Engineer: The target is an archaeal ubiquitin-like domain-containing protein: MPFRVKVRNAESGSTVDMELEQENTVEEIIEGAAGYWEKDAGAYVIRRGKKLLRGQQTVSEAGIQNNDELELIPDPEGGFSGPPY

The starting nanobody is: QVQLQESGGGLVQPGGSLRLSCAASGFTISDDYMYWVRQAPEKGLEWVSTIPPKASIKYYKDSVKGRFTVSRDNAKNTLYLQMNSLKPEDAAQYYCARGYKPNGNFDYRGQGTQVTVSS

Folding the sequences together gives this model.
């Protein structure tokens, strides 16, 4: 059975549907969603409810469930891609 | 030489199903981002779905969520799009395409196959 989540771009409100497998990682979700919206993946994290998710943990390890709604948000710890101005 | 050949289009009633195929040659389909894109008459190209080179993560336009499934058969070097619960707004020329980003920015596409949905 396909395992699917909706990912919302918190900055624009746009969404994309992603079909995942249990061994996919949170980093892969971030890279996929950020790439979809042409953003620097290093500047973003996934929010699931009140939890921030990042890194190499799997979908299963992160507790992501079928039909979850996830958000791609700017990393509160400030991903850095160049001098601030 | 890179070639993509789509097939499986046709006329279907609303609520019906079709399975599109895209046979690839000249490259290994699992090494690239592969897409399904579509174009209705007098409209621009619309991204529908993406399957990445190594991951099992698949991407869909929200309006086809739960109705369409992209897959590939690496042994046959072939991409598929299973389309269920078809709606009139899904009628279009469907293309498979190859590229380098999840969002469907492709560098090569096939000739397309026509999907017509009419009551």
């Amino acid at each position: 059975m396909p395992f699917r989540v909706k990912v919302r771009n918190a900055e624009s409100g746009s969404t994309v549907d992603m079909e995942l497998e249990q061994e996919n990682t949170v980093e892969e979700i971030i890279e996929g969603a950020a790439g979809y919206w042409e953003k620097d993946a290093g500047a973003y994290v996934i929010r699931r409810g009140k939890k921030l998710l990042r890194g190499q943990q799997t979908v299963s390890e992160a507790g992501i469930q079928n039909n979850d709604e996830l958000e791609l948000i700017p990393d509160p710890e400030g991903g850095f891609s160049g001098p601030p101005y | 030489q890179v070639q993509l050949q789509e097939s499986g289009g046709g006329l279907v009633q609303p609520g019906g199903s079709l399975r599109l195929s895209c046979a690839a040659s000249g490259f290994t389909i699992s090494d690239d981002y592969m897409y399904w894109v579509r174009q209705a008459p007098e409209k621009g190209l619309e991204w529908v779905s993406t399957i990445p080179p190594k991951a099992s993560i698949k991407y869909y336009k929200d309006s086809v969520k739960g109705r369409f499934t992209v897959s590939r058969d690496n042994a046959k070097n072939t991409l598929y799009l299973q389309m269920n619960s078809l709606k009139p707004e899904d009628a279009a020329q469907y293309y498979c395409a190859r590229g380098y980003k999840p969002n469907g920015n492709f560098d090569y596409r096939g000739q397309g196959t026509q999907v017509t949905v009419s009551s």

Analyst: All structures and binding changes here are computed predictions, not lab measurements.

Engineer: Is binding better after P52->D/K101->I, in the binder's CDR2 and CDR3, or not?

Analyst: The start has no reliable pose, so neither old residue has known contacts. Predicted binding is worse, and the start stays as the working design. The variant can't be placed reliably either, so no contacts explain the drop.

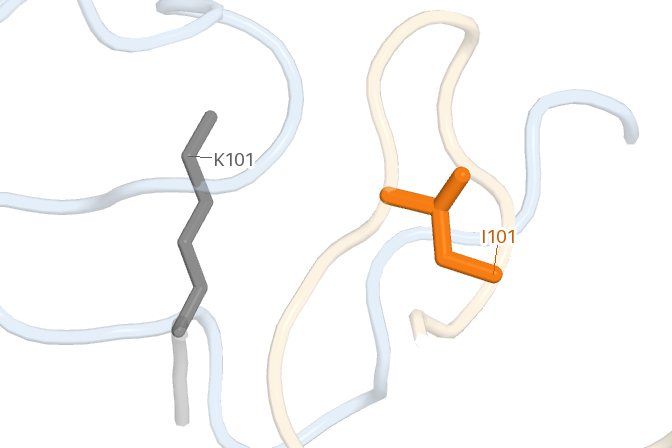
K101->I, with the old binder laid onto the new pose, the old side chain gray and the new one orange; target residues, blue in close-ups, are too distant to appear. Each close-up shows one of several predicted models, with close polar atoms joined by dashes; some don't hold up in repeat predictions, and the text doesn't count them.

Engineer: Does S56->V/Y59->W, both in CDR2, outperform the working design?

Analyst: No, it's predicted to underperform. Both swaps add hydrophobic bulk, but without a trustworthy pose before or after, I can't say what that bulk meets.

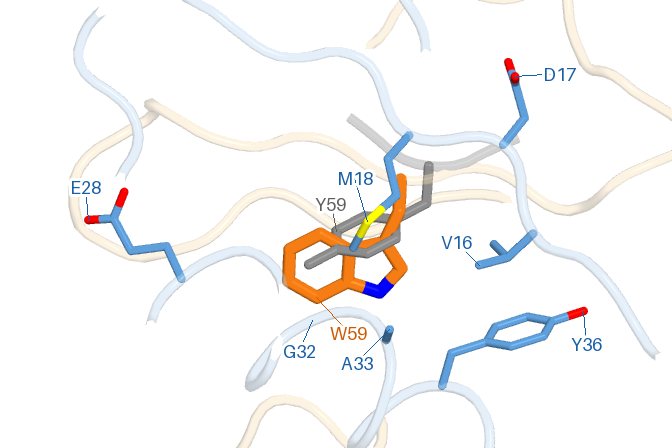
Y59->W, with target residues including V16, M18, G32 and Y36.

Engineer: Suppose someone swaps in S56->R/N103->E, adding charges to CDR2 and CDR3. Would that be an upgrade?

Analyst: No, a predicted downgrade, so we keep the start. The binder's placement remains uncertain, and so does the cause.

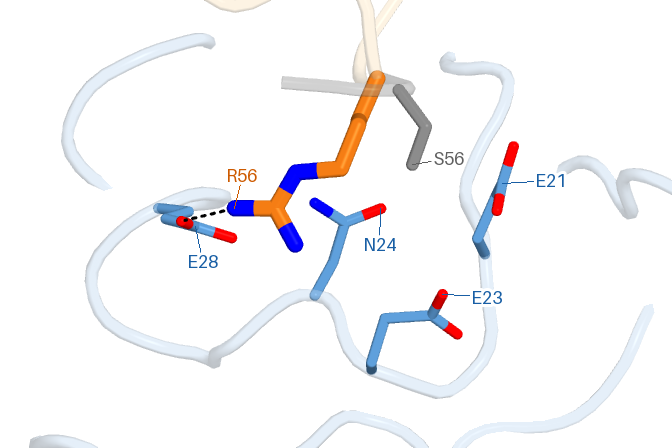
S56->R, with target residues E21, E23, N24 and E28.

Engineer: Is D32->Y/S56->K/Y59->M, spanning CDR1 and CDR2, an upgrade over the working design?

Analyst: Yes, it's a predicted upgrade and becomes the working design. There is now a credible pose, with binder M59 resting against target V16, M18, G32 and Y36. Flexible, nonpolar methionine plausibly suits that hydrophobic patch. Binder Y32 and K56 make no consistent contact, but the swaps come together, so none gets sole credit.

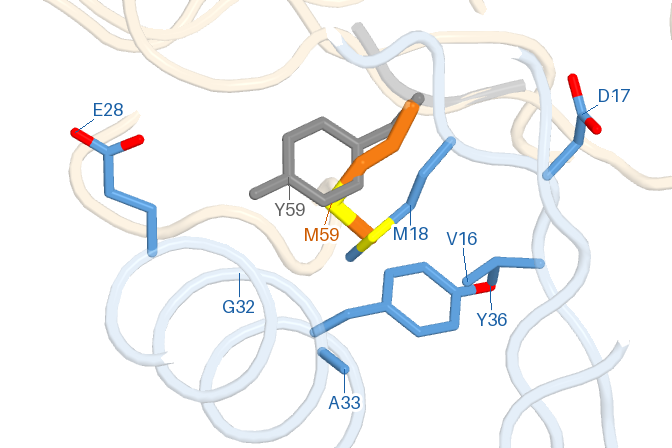
Y59->M, with target residues including V16, M18, G32 and Y36.

Engineer: How's binding affected by P53->E/M59->Y/N103->F?

Analyst: Binder P53 has no steady partner, M59 covers that patch, and N103 lies against target Y36 and E38, hydrogen-bonding to the latter. The predicted effect is strongly negative, and the pose becomes unreliable. Phenylalanine can't make asparagine's side-chain hydrogen bond, and glutamate adds negative charge facing an acidic target. Either might contribute.

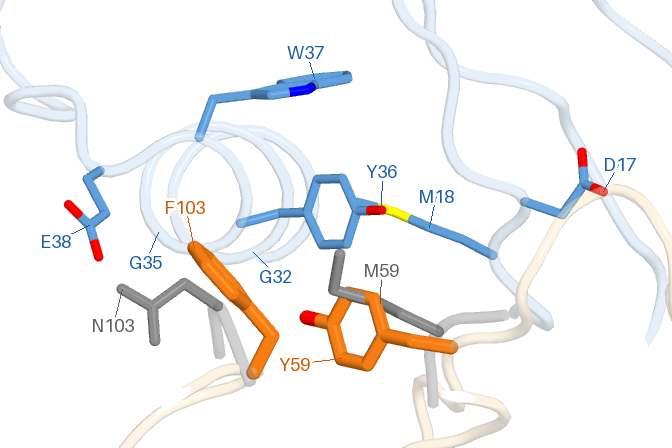
M59->Y and N103->F, with target residues including M18, G32, Y36 and E38.

Engineer: On the current background, is binding better after P52->D/K101->I, or not?

Analyst: Neither old residue touches the target consistently. Better, yes, in the prediction, and both swaps carry forward. Binder D52 still has no steady partner, while I101 grazes target G35 and E38. Binder P102 gains contact with target G32, and binder I57 loses target I29, suggesting the loops settle differently. The same pair ranks worse on the starting sequence, so its value depends on the surrounding residues.

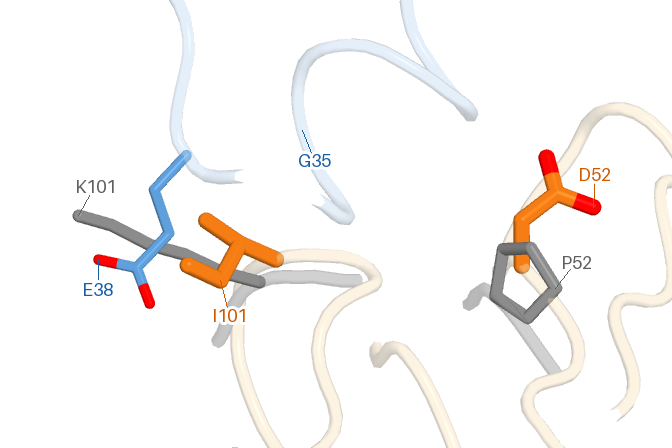
P52->D/K101->I, with target residues G35 and E38.

Engineer: Does A55->Y/M59->Y outperform the working design?

Analyst: Binder A55, in CDR2, touches target E28 and hydrogen-bonds through its backbone to target N24; binder M59 is on the hydrophobic patch. Yes, it's predicted to outperform by a wide margin, and it becomes the working design.

Binder Y55 keeps alanine's contacts and also reaches E31 on the target helix, packing against it and hydrogen-bonding. Binder Y59 covers target V16, M18 and G32, though not Y36. Binder Y60 now meets target E19, and binder I101 replaces N103 in leaning on target E38, while N103 gains a hydrogen bond to target Y36's backbone. Tyrosine's reach and hydroxyl at 55 are a plausible explanation, although neither swap is isolated.

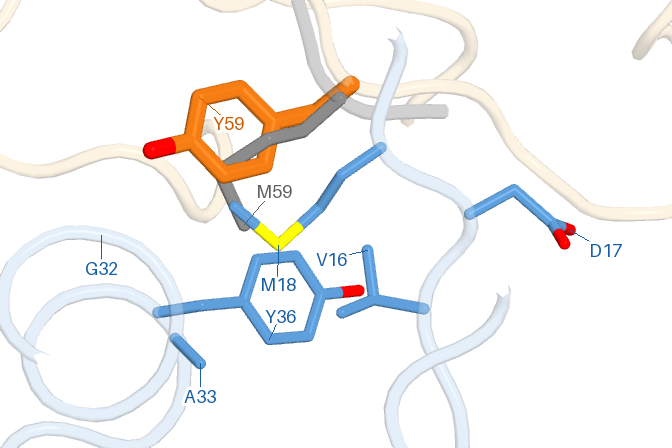
M59->Y, with target residues including V16, M18, G32 and Y36.

Engineer: Suppose someone swaps in K58->Y/I101->R. Would that be an upgrade?

Analyst: Binder K58, in CDR2, lies against target E19, with a salt bridge and a backbone-to-backbone hydrogen bond. Binder I101 rests on target E38. No, more of a wash in the prediction, so the working design stays.

Both new residues keep the packing, and Y58 keeps the backbone bond. The salt bridge goes, as do binder Y55's bond to target N24 and binder I57's contacts with target L20 and N24. Backbone pairing may matter more than charge at 58, unless arginine at 101 offsets a loss.

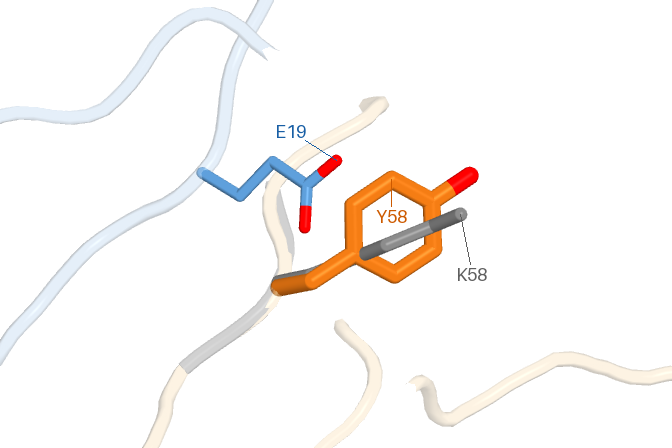
K58->Y, with target residue E19.

Engineer: Is Y59->R/N103->R an upgrade over the working design?

Analyst: Binder Y59 sits on target V16, M18 and G32, while binder N103 hydrogen-bonds to target E38 and the backbone of Y36. No, it's a steep predicted downgrade, with no dependable pose. Arginine probably pays to bury its charge at 59, and may be too long to reproduce asparagine's bonds at 103.

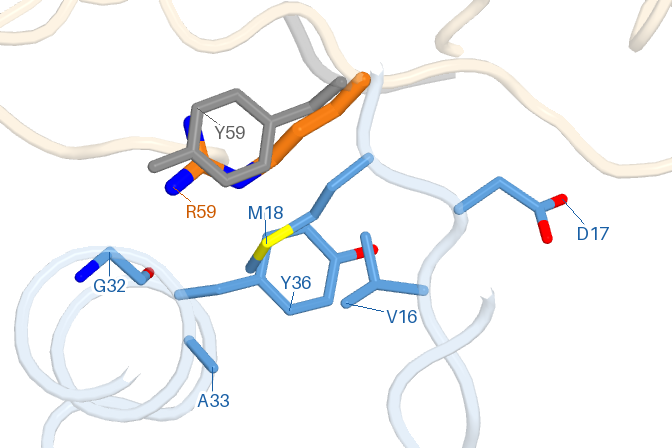
Y59->R, with target residues including V16, M18, G32 and A33.

Engineer: How's binding affected by Y59->L/N103->M, replacing those same residues with nonpolar ones?

Analyst: Very negatively, by the prediction, and the binder has no clear placement. Leucine should suit a hydrophobic patch, so suspicion falls on losing asparagine's hydrogen bonds, though leucine's shape could also fit poorly.

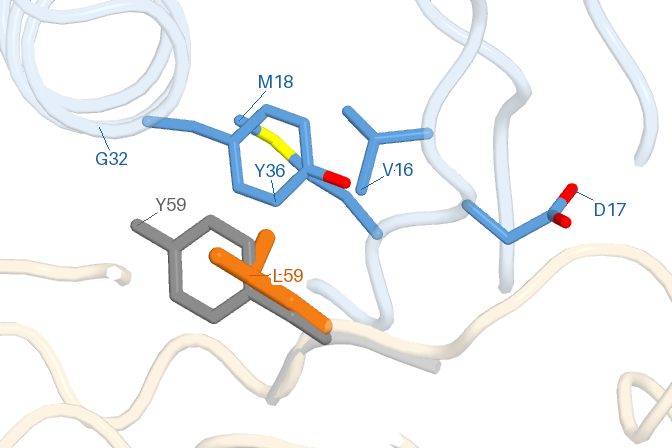
Y59->L, with target residues V16, D17, M18, G32 and Y36.

Engineer: At those positions again, is binding better after Y59->R/N103->D, or not?

Analyst: It's predicted to be far worse, without a reliable pose. Aspartate is about asparagine's size, but lacks its hydrogen-bond donor and would put negative charge beside target E38. Arginine on the hydrophobic patch may share the blame.

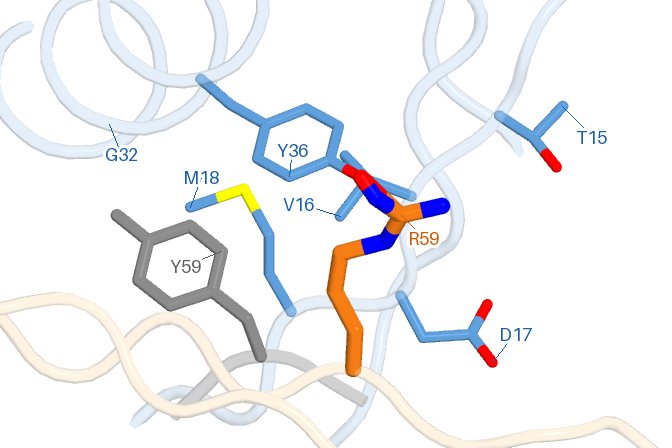
Y59->R, with target residues including T15, V16, M18 and Y36.

Engineer: Does Y55->R/P102->V outperform the working design?

Analyst: Binder Y55 engages target N24, E28 and E31, and P102, in CDR3, nestles against target G32, G35 and Y36. No, it's predicted to underperform badly.

Binder R55 forms a salt bridge with target E31, but binder V102 misses target G32. Binder I101 loses target E38, binder N103 loses its bond to target Y36's backbone, and binder Y60 trades packing on target E19 for a hydrogen bond. Proline's rigid ring may hold CDR3 against the helix, where glycines allow a close approach.

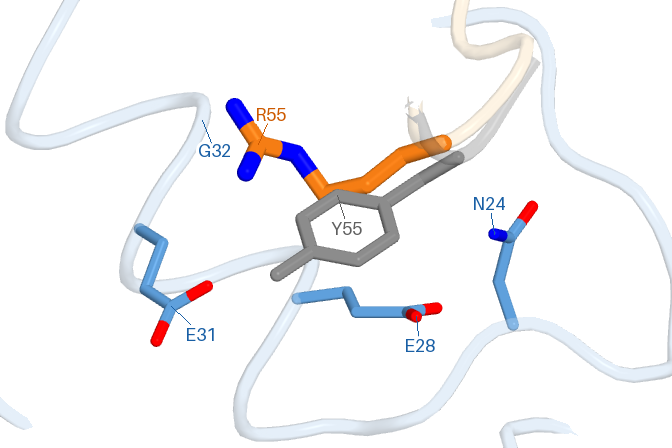
Y55->R, with target residues N24, E28, E31 and G32.

Engineer: Suppose someone swaps in S30->N/Y55->K. Would that be an upgrade?

Analyst: Binder S30, in CDR1, has no steady contact, and Y55 lies on the helix glutamates. No, a predicted downgrade. N30 finds no partner either. Binder K55 touches target E28 and forms a salt bridge with E31, but loses the backbone bond to target N24. An opposite charge seems not to replace tyrosine's broad packing.

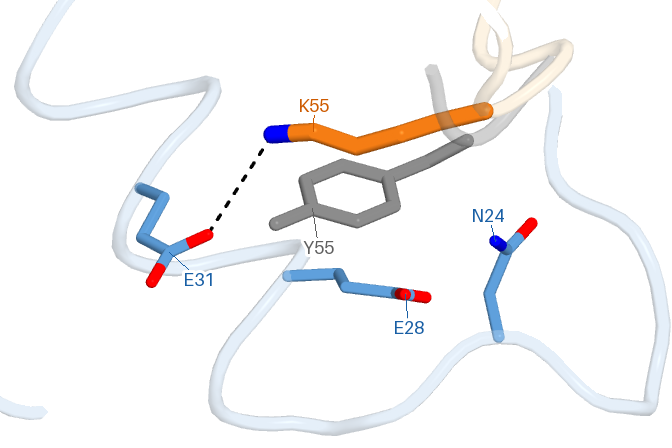
Y55->K, with target residues N24, E28 and E31.

Engineer: Is Y55->E/Y59->W an upgrade over the working design?

Analyst: That replaces the tyrosines on the helix glutamates and the hydrophobic patch. No, it's a computed downgrade. Binder E55 makes no lasting contact, plausibly repelled by target E28 and E31. Binder W59 covers the patch, reaches target Y36 and hydrogen-bonds to target G32's backbone. However, binder I57 loses target N24, and binder N103 loses its bond to target Y36. Tryptophan's added contacts apparently don't cover the losses.

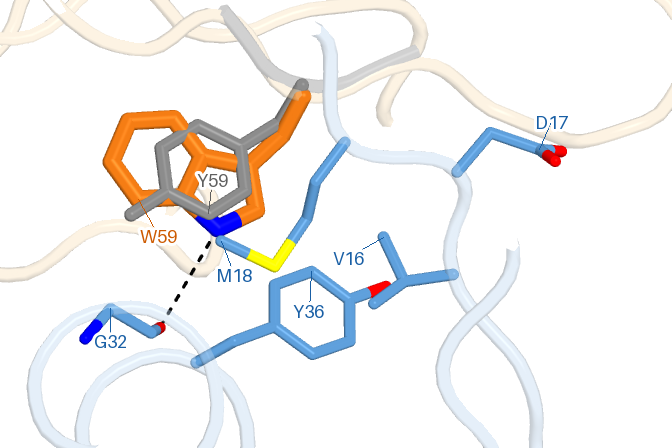
Y59->W, with target residues V16, D17, M18, G32 and Y36.

Engineer: How's binding affected by I57->L/N103->D?

Analyst: Binder I57, in CDR2, fits among target M18, L20, N24 and E28, and binder N103 bonds to target Y36 and E38. The predicted effect is sharply negative, leaving no trustworthy pose. Aspartate beside target E38 is again a suspect, though leucine's different branching may also disturb the fit between strand and helix.

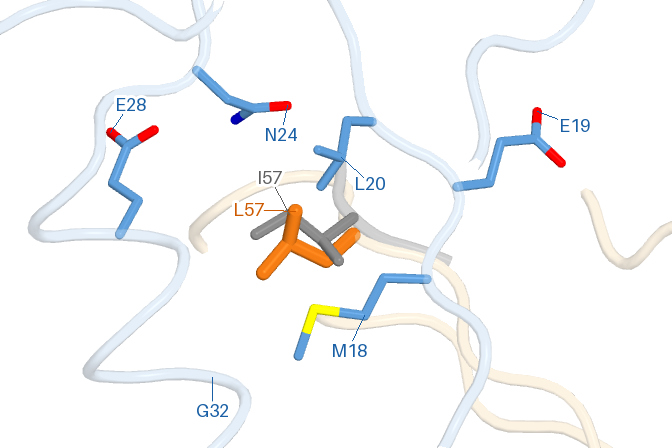
I57->L, with target residues including M18, L20, N24 and E28.

Engineer: Is binding better after Y55->L/Y59->F/P102->N, or not?

Analyst: All three old residues touch the target helix, between E28 and Y36. Predicted binding is far worse, and the working design stays. With the pose uncertain, I can only infer a cause: leucine can't hydrogen-bond to target E31 as tyrosine does, and asparagine may loosen CDR3. The cost of losing the hydroxyl at 59 can't be separated out.

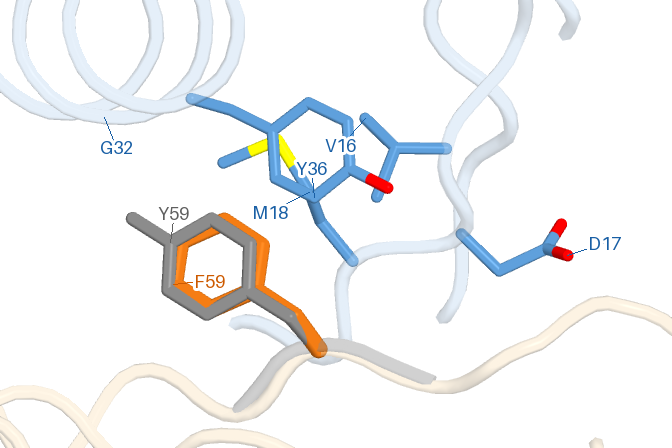
Y59->F, with the variant laid onto the earlier design's pose beside target V16, D17, M18, G32 and Y36.

Engineer: Which design is best overall?

Analyst: The one from A55->Y/M59->Y, with a confident modelled interface and far better predicted binding than the start. Position 59 is back to tyrosine, so its net swaps are D32->Y/P52->D/A55->Y/S56->K/K101->I.

Its sequence is: QVQLQESGGGLVQPGGSLRLSCAASGFTISDYYMYWVRQAPEKGLEWVSTIDPKYKIKYYKDSVKGRFTVSRDNAKNTLYLQMNSLKPEDAAQYYCARGYIPNGNFDYRGQGTQVTVSS

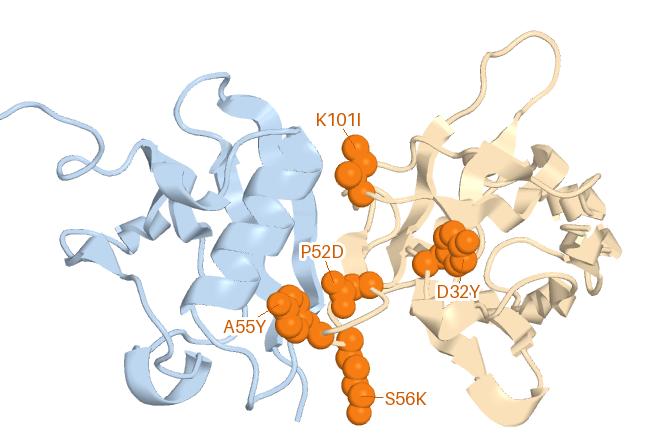
The whole final complex, target pale blue and binder pale orange, with side chains that differ from the start as orange spheres.

Engineer: What does this target want from a binder?

Analyst: The predictions favor a CDR2 that spans strand and helix: tyrosine at 55 against target E28 and E31, isoleucine at 57 against target M18 and L20, and a large uncharged residue at 59, such as tyrosine or methionine, over target V16, M18 and G32. Binder K58 and Y60 pair backbones with target E19 and D17. In the framework, W47 meets target Y36, while binder D62 and K65 form salt bridges with target K6 and D17.

In CDR3, they favor proline at 102 against the helix glycines and asparagine at 103 bonding to target Y36 and E38. Binder positions 58 and 101 look more tolerant. They disfavor either charge at 55, arginine at 59, and replacing P102 or N103, though each of those lessons rests on swaps made in combination.